# Shaping an antibody interface on a glutaredoxin family protein

A phenylalanine in one of the target's loops offers a binder two things at once: an aromatic ring to lean against and a backbone open to hydrogen bonding. The target is a glutaredoxin family protein from Fundidesulfovibrio, and the binder is an antibody Fv, a pair of heavy-chain and light-chain variable domains. Every structure and outcome here is computed, and none comes from a binding measurement.

Target sequence: MSKSVKVYALSTCIHCKHCKEYLDQRGQEYDCVYVDRLAGEERNQVLSEIRKVNPGLSFPTVLVDSTVIIGFNKEELDKALEA

Starting binder: VH: EVQLVESGGGLVQPGGSLRLSCAASGFTLRDYQIHWVRQAPGKGLEWVASIILLFDLTYYADSVKGRFTISADTSKNTAYLQMNSLRAEDTAVYYCARMALYFSGNYGFYWGQGTLVTVSS VL: DIQMTQSPSSLSASVGDRVTITCRASQSFSYLFAWYQQKPGKAPKLLIYSATTLQSGVPSRFSGSRSGTDFTLTISSLQPEDFATYYCQQYFFGIWTFGQGTKVEIK

Backbone model:
Amino acid sequence: MSKSVKVYALSTCIHCKHCKEYLDQRGQEYDCVYVDRLAGEERNQVLSEIRKVNPGLSFPTVLVDSTVIIGFNKEELDKALEA
Amino acid sequence: EVQLVESGGGLVQPGGSLRLSCAASGFTLRDYQIHWVRQAPGKGLEWVASIILLFDLTYYADSVKGRFTISADTSKNTAYLQMNSLRAEDTAVYYCARMALYFSGNYGFYWGQGTLVTVSS
Amino acid sequence: DIQMTQSPSSLSASVGDRVTITCRASQSFSYLFAWYQQKPGKAPKLLIYSATTLQSGVPSRFSGSRSGTDFTLTISSLQPEDFATYYCQQYFFGIWTFGQGTKVEIK
Repeated sequence: MSKSVKVYALSTCIHCKHCKEYLDQRGQEYDCVYVDRLAGEERNQVLSEIRKVNPGLSFPTVLVDSTVIIGFNKEELDKALEA
Repeated sequence: EVQLVESGGGLVQPGGSLRLSCAASGFTLRDYQIHWVRQAPGKGLEWVASIILLFDLTYYADSVKGRFTISADTSKNTAYLQMNSLRAEDTAVYYCARMALYFSGNYGFYWGQGTLVTVSS
Repeated sequence: DIQMTQSPSSLSASVGDRVTITCRASQSFSYLFAWYQQKPGKAPKLLIYSATTLQSGVPSRFSGSRSGTDFTLTISSLQPEDFATYYCQQYFFGIWTFGQGTKVEIK
């Protein structure tokens, strides 16, 4: 059963880039939102959504189904994808 | 090498104004949250204000809201705290501190050495 | 809004003692907590971040733990250089909150 994966990222963040590269290498489909490319109320709404699961609002923030992974953490990411 | 250097502190009369500067080197302000934290003589740490340039966000403690304004100049890699309508209870050492917008180890926490503001007649 | 209740406000201890300082948060779970040591005339020094992670260069006698909304800093065997004031901090995005501080004094 495929996992639902969403990545909240900054376009200038090297850790976000590495996270996406790892997911690509793994062949995992995901949605990526570049929060720094949003503006106004749309950005504020997205920041509010991220804050609900990661109150530190750090990047990347990765959702694998209901599991929240803060930063690029290969071990936690593998664990969540394989669960 | 990362540095945060606060300046602009001094002696000021009640009701007066001061502008503090927090000059950053070794990193780009835009990638960080910049915070001001103050400590009155013999007292604890009190968070004052923050700016997150990337998202056009600023936050203020209730004790300073309406009197203090945080800002930054990316061309000078410097943050500022404009303090107006100063009161005796604003007397403190003012620290500038950062926290990264990315997760990497300790979130990139770094503190300057502080600048003293004394509000006295 | 997060409120932080740090206890005790001060304590007296001898070199070699185990020291425990507690910070209680008013709201639900987050690992976005830090512990700082501060000596007179100096900026605060980070000891623990993410509630339990020891900052590089900090002696292993310092440890942090979490139980629900209670956060604890432990010094397993107090050393002479550990007499200082300690602060807990939550660092949610944009807004920080500090505990009131705990002064650790020599008995």

Residues are numbered sequentially along each chain, without an antibody numbering scheme. That phenylalanine is the target's Phe59, and the heavy-chain CDR-H3 loop starts out hydrogen bonded to its backbone. CDR-H2 lies against the target's Leu10, Arg43 and Leu47, while the light chain covers the target loop around Pro55. Each candidate is compared with the parent, the best design so far.

## 1. Heavy-chain positions 103 and 106

If the binder carries heavy-chain phenylalanine 103 to tyrosine and asparagine 106 to aspartate, does its binding get stronger?

Prediction: Yes, it gets stronger, and this candidate becomes the parent.

Both swaps lie in CDR-H3. Tyr103 keeps the old ring's contacts with the target's Ile70 and Gly71, along with the backbone hydrogen bond to Phe59. Position 106 has no lasting target contact before or after. Elsewhere, heavy-chain Arg30 gains a hydrogen bond to the target's Thr12. That may help, but neither swap can take the credit alone.

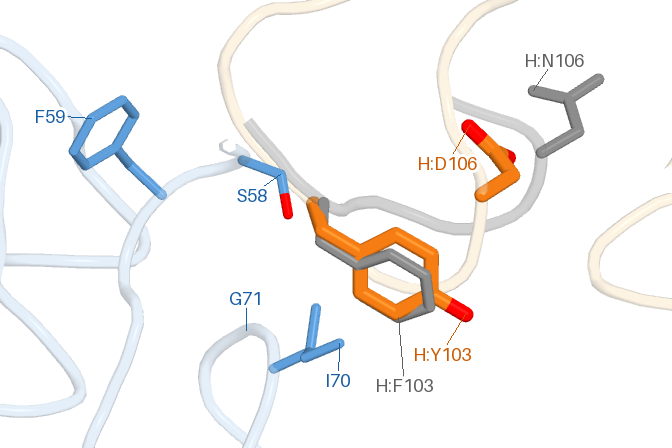
Heavy-chain phenylalanine 103 to tyrosine and asparagine 106 to aspartate, with old side chains in gray, new ones in orange and the target's Ser58, Phe59, Ile70 and Gly71 in blue. These views use one predicted model apiece and draw its polar contacts as dashes; the text follows the consensus of the predictions, so the two can differ.

## 2. Heavy-chain position 102

Were the binder to carry heavy-chain tyrosine 102 to serine, how would it fare against the parent?

Prediction: Likely worse, so the parent stays.

In CDR-H3, Tyr102 rests against the target's His15, whereas the small serine touches Cys13 instead. Heavy-chain Arg30 also loses its bond to Thr12, and Tyr103 its contact with Gly71. In this setting, the new contact apparently does not make up for those losses.

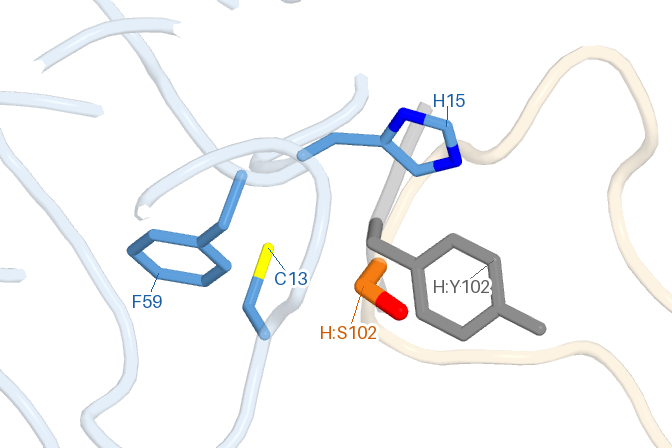
Heavy-chain tyrosine 102 to serine, beside the target's Cys13, His15 and Phe59.

## 3. Heavy-chain positions 55, 101 and 103

Is binding lower or higher after heavy-chain phenylalanine 55 to threonine, leucine 101 to lysine and tyrosine 103 to phenylalanine?

Prediction: Far lower, and the swaps are dropped.

The candidate has no reliably modelled position on the target. In the parent, Phe55 of CDR-H2 nestles among the target's Leu10, Val35, Arg43, Leu47 and Phe59, while Leu101 and Tyr103 bond to the Phe59 backbone. Position 103 merely regains its starting residue, so suspicion falls on shrinking Phe55 or adding a charge at 101.

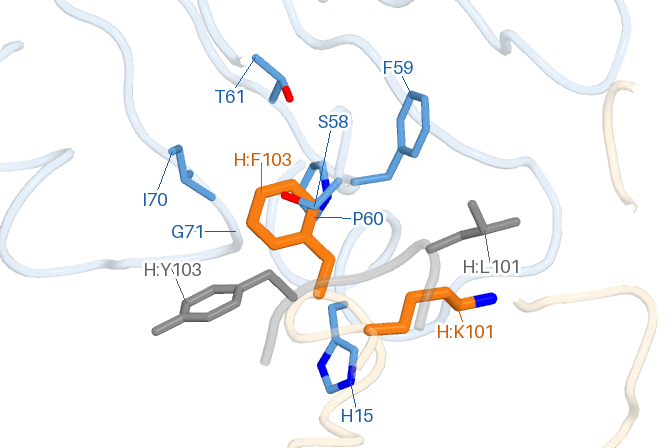
Heavy-chain tyrosine 103 to phenylalanine and leucine 101 to lysine, laid onto the parent's pose near the target's His15, Phe59, Ile70 and Gly71.

## 4. Light-chain position 92

Is the light-chain phenylalanine 92 to leucine candidate worse at binding than the parent?

Prediction: No, it is better, and it becomes the parent.

Phe92 in CDR-L3 presses against the target's Pro55, which leucine only grazes. Heavy-chain Tyr103 also loses its contact with Gly71. The contacts do not explain the gain, though it suggests that a ring is unnecessary here.

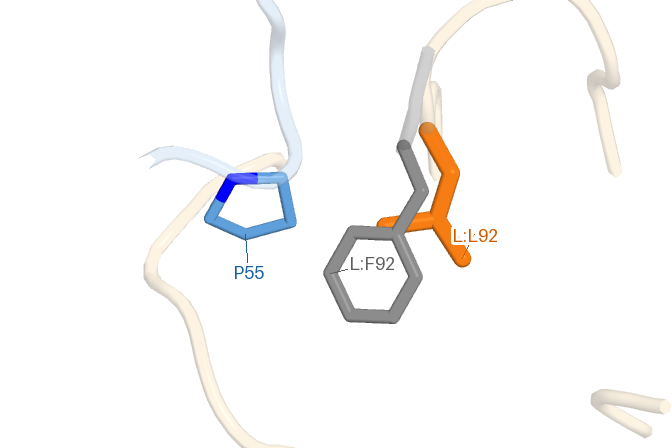
Light-chain phenylalanine 92 to leucine, next to the target's Pro55.

## 5. Heavy-chain position 55

Before heavy-chain phenylalanine 55 to glycine goes on the order sheet, does it hurt binding?

Prediction: Yes, binding suffers greatly, and the parent stays.

Again, no dependable bound arrangement emerges. Glycine removes the ring that sits among the target's Leu10, Val35, Leu47, Phe59 and Arg43, and it makes the backbone more flexible. Because this swap comes alone, it points to Phe55 as a hydrophobic anchor, which also fits the threonine result in candidate 3.

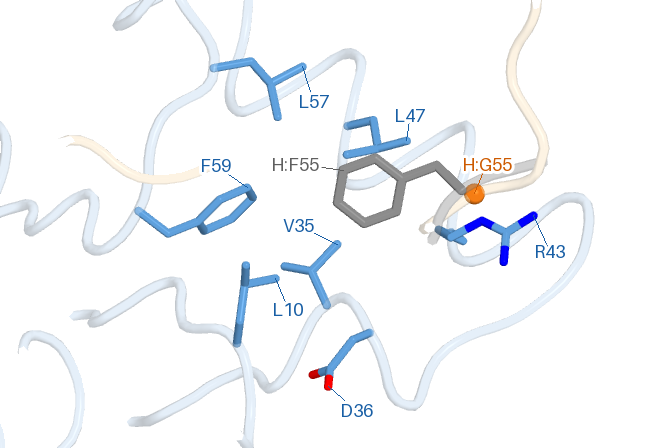
Heavy-chain phenylalanine 55 to glycine, laid onto the parent's pose among the target's Leu10, Val35, Arg43, Leu47 and Phe59.

## 6. Heavy-chain positions 31 and 57, light-chain position 32

Do heavy-chain aspartate 31 to glutamate, heavy-chain leucine 57 to glycine and light-chain leucine 32 to histidine reduce affinity?

Prediction: Yes, they reduce it, and none is kept.

Glu31 in CDR-H1 skims the target's Thr12 just as aspartate does, while Gly57 in CDR-H2 gives up a faint contact with Leu47. His32 in CDR-L1 still meets Gly56 but trades contact with Pro55 for a hydrogen bond to Asn54. Light-chain Phe29 and Leu92 settle against Pro55, and heavy-chain Tyr103 regains Gly71. However, heavy-chain Tyr59 loses a hydrogen bond to the target's Arg51, and light-chain Phe93 leaves Gly56. No single swap can be blamed.

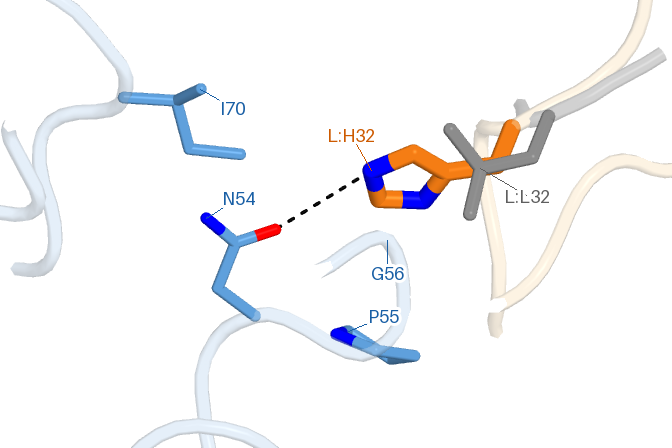
Light-chain leucine 32 to histidine, near the target's Asn54, Pro55, Gly56 and Ile70.

## 7. Light-chain position 32

If the binder carries light-chain leucine 32 to threonine, does its binding get stronger?

Prediction: Yes, it does, making this the new parent.

Leu32 lies against the target's Pro55 and Gly56, whereas threonine only brushes them. Light-chain Phe93 also loses contact with Gly56. Perhaps a compact side chain leaves this target loop more room, but the contacts alone do not account for the improvement.

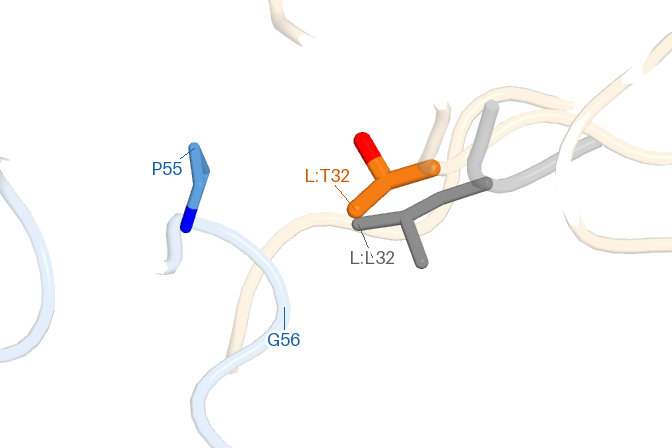
Light-chain leucine 32 to threonine, beside the target's Pro55 and Gly56.

## 8. Heavy-chain position 105

How would a binder carrying heavy-chain glycine 105 to proline fare against the parent?

Prediction: Likely far worse, so glycine stays.

Neither residue holds a contact with the target, but neighboring heavy-chain Ser104 loses its contact with His15. Glycine allows backbone angles that proline forbids, so the swap plausibly disturbs the shape of CDR-H3.

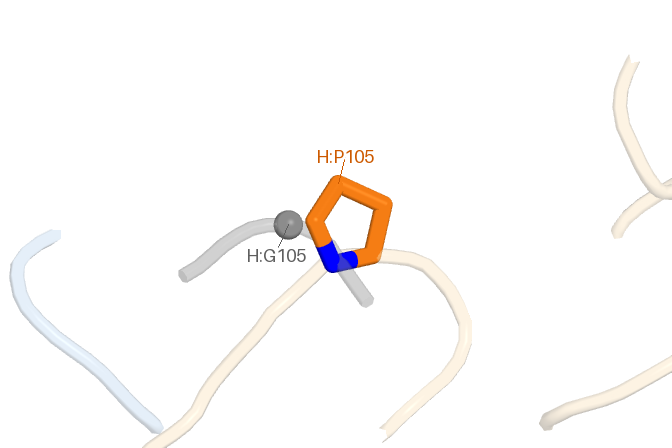
Heavy-chain glycine 105 to proline, with no target residue close enough to be drawn.

## 9. Heavy-chain position 54

Is binding lower or higher after heavy-chain leucine 54 to phenylalanine?

Prediction: Much lower, and the swap is discarded.

Both side chains at this CDR-H2 position meet the target's Leu10 and Asp36, so the contacts leave the drop unexplained. One possibility is that a broad, rigid ring fits this spot less comfortably than a branched aliphatic chain.

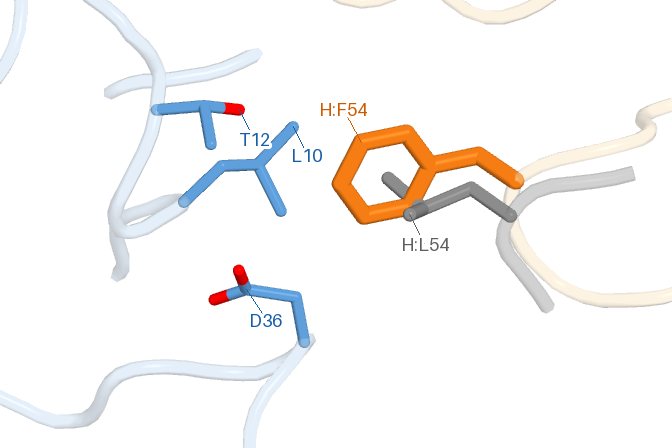
Heavy-chain leucine 54 to phenylalanine, near the target's Leu10, Thr12 and Asp36.

## 10. Heavy-chain position 102, light-chain positions 30 and 96

Is a candidate with heavy-chain tyrosine 102 to serine, light-chain serine 30 to proline and light-chain tryptophan 96 to leucine worse at binding than the parent?

Prediction: No, it is better, and all three swaps carry forward.

Ser102 replaces the ring's contact with the target's His15 by glancing contacts with Cys13, His15 and Phe59, and heavy-chain Ser104 leaves His15. Pro30 in CDR-L1 gives up a faint contact with Pro55, while position 96 in CDR-L3 stays clear of the target.

The gains appear elsewhere in the heavy chain. Leu54 makes a backbone hydrogen bond to the target's Arg43, Asp56 recovers its starting salt bridge to that arginine, and Leu101 meets the target's Leu57. Since Ser102 alone fares worse in candidate 2, its effect probably depends on its surroundings, or the other swaps outweigh its cost.

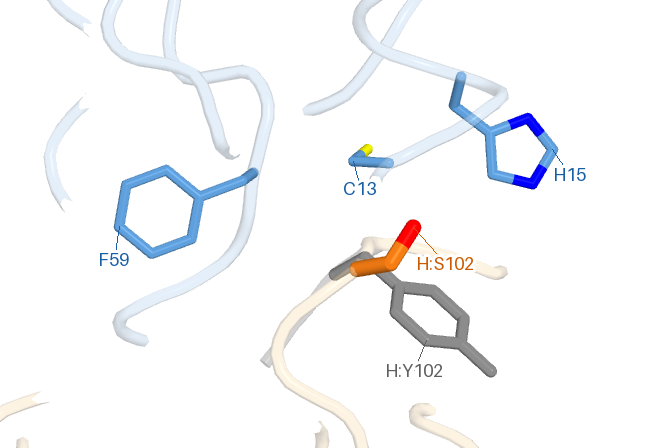
Heavy-chain tyrosine 102 to serine, with the target's Cys13, His15 and Phe59.

## 11. Heavy-chain positions 54 and 103

Before ordering heavy-chain leucine 54 to histidine with tyrosine 103 to glutamine, should we expect binding to suffer?

Prediction: Yes, severely, so the parent stands.

His54 keeps the backbone bond to the target's Arg43 but loses Leu10 and Asp36. Gln103 keeps Ser58, Gly71 and the backbone bond to Phe59 but loses Ile70. Light-chain Phe29 also parts from Asn54 and Gly56, and Phe93 from Ile50. The hydrogen bonds at both swapped positions survive, so lost nonpolar contact is a plausible cause, though the swaps cannot be separated.

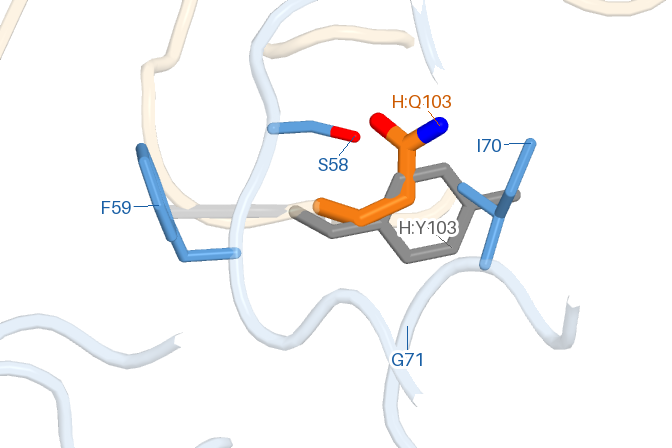
Heavy-chain tyrosine 103 to glutamine, beside the target's Ser58, Phe59, Ile70 and Gly71.

## 12. Heavy-chain position 101, light-chain position 93

Do heavy-chain leucine 101 to arginine and light-chain phenylalanine 93 to lysine reduce affinity?

Prediction: Yes, sharply, and both are rejected.

The modelled complex is too uncertain to give new contacts. In the parent, Leu101 touches the target's Leu10 and Leu57. Phe93 in CDR-L3 sits among Leu47, Ile50, Arg51, Pro55 and Leu57, and bonds to the Pro55 backbone. Burying a positive charge in either largely nonpolar patch is probably costly, especially beside Arg51.

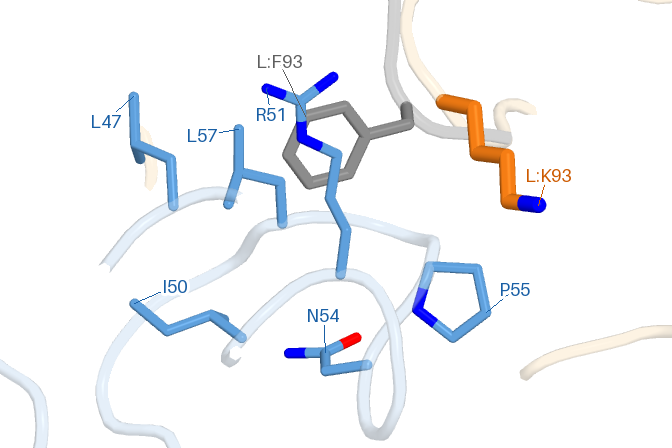
Light-chain phenylalanine 93 to lysine, among the target's Leu47, Ile50, Arg51, Pro55 and Leu57.

## 13. Heavy-chain position 54, light-chain position 92

If the binder carries heavy-chain leucine 54 to isoleucine and light-chain leucine 92 to phenylalanine, does its binding get stronger?

Prediction: No, it stays about the same, and the parent is retained.

Ile54 keeps the backbone bond to the target's Arg43 but no longer rests on Leu10 and Asp36. Either residue at 92 meets Pro55. These conservative swaps may both be mild here, or they may offset each other. Losing the Leu10 and Asp36 contacts is therefore unlikely to explain candidate 11 by itself.

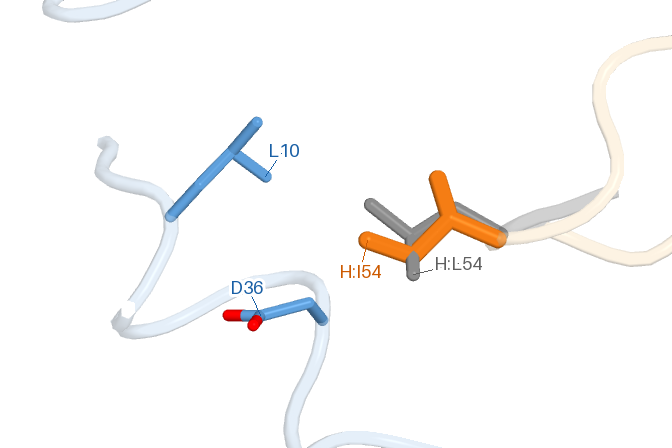
Heavy-chain leucine 54 to isoleucine, near the target's Leu10 and Asp36.

## 14. Light-chain position 91

Were the binder to carry light-chain tyrosine 91 to lysine, how would it compare with the parent?

Prediction: Likely worse, so tyrosine stays.

Tyr91 in CDR-L3 lies against the target's Gly56, whereas lysine hydrogen bonds to that glycine's backbone. Heavy-chain Ser104 regains His15, but light-chain Phe93 loses Ile50. A ring can lie close over a glycine, and the new bond may not repay the cost of taking a charged group out of water.

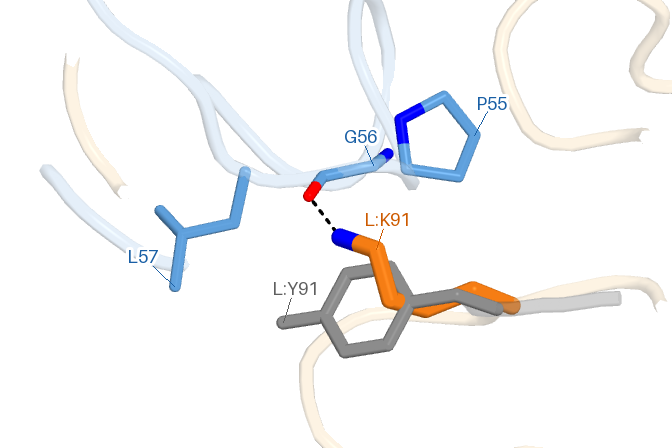
Light-chain tyrosine 91 to lysine, beside the target's Pro55, Gly56 and Leu57.

## 15. Light-chain position 29

Is binding lower or higher after light-chain phenylalanine 29 to leucine?

Prediction: Far lower, and the parent stays.

Phe29 in CDR-L1 spans the target's Asn54, Pro55, Gly56 and Ile70, while leucine reaches only Pro55. Light-chain Phe93 again loses Ile50. Being hydrophobic appears insufficient here, probably because it takes the ring's breadth to bridge the loop and the strand.

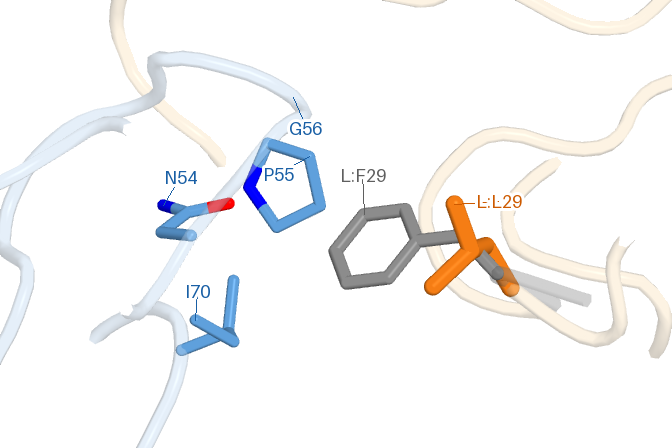
Light-chain phenylalanine 29 to leucine, near the target's Asn54, Pro55, Gly56 and Ile70.

## What this target wants

The best design is candidate 10, predicted to bind far better than the start, with a confidently modelled interface. Its heavy chain carries Ser102, Tyr103 and Asp106, and its light chain carries Pro30, Thr32, Leu92 and Leu96.

Final binder: VH: EVQLVESGGGLVQPGGSLRLSCAASGFTLRDYQIHWVRQAPGKGLEWVASIILLFDLTYYADSVKGRFTISADTSKNTAYLQMNSLRAEDTAVYYCARMALSYSGDYGFYWGQGTLVTVSS VL: DIQMTQSPSSLSASVGDRVTITCRASQSFPYTFAWYQQKPGKAPKLLIYSATTLQSGVPSRFSGSRSGTDFTLTISSLQPEDFATYYCQQYLFGILTFGQGTKVEIK

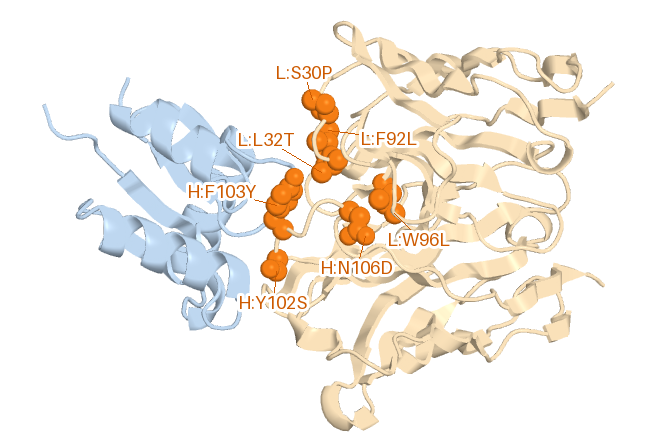
The whole final complex, with the target in pale blue, the binder in pale orange and side chains that differ from the start as orange spheres.

In the heavy chain, the predictions favor an aromatic anchor at 55, seated among the target's Leu10, Val35, Leu47, Leu57 and Phe59. Beside it, they favor a branched aliphatic residue at 54, with Asp56 pairing with the target's Arg43. In CDR-H3, the favored arrangement has Leu101 and an aromatic residue at 103 bonding to the Phe59 backbone, the ring resting on Ile70, and glycine kept at 105.

In the light chain, the predictions favor rings at 29, 91 and 93 around the target's Pro55 and Gly56. Threonine is preferred to leucine at 32, and leucine suffices at 92.

They argue against shrinking heavy-chain Phe55 or light-chain Phe29, placing a ring at heavy-chain 54, or putting proline at heavy-chain 105. They also disfavor positive charge at light-chain 91 and, on evidence from combined swaps only, at heavy-chain 101 and light-chain 93.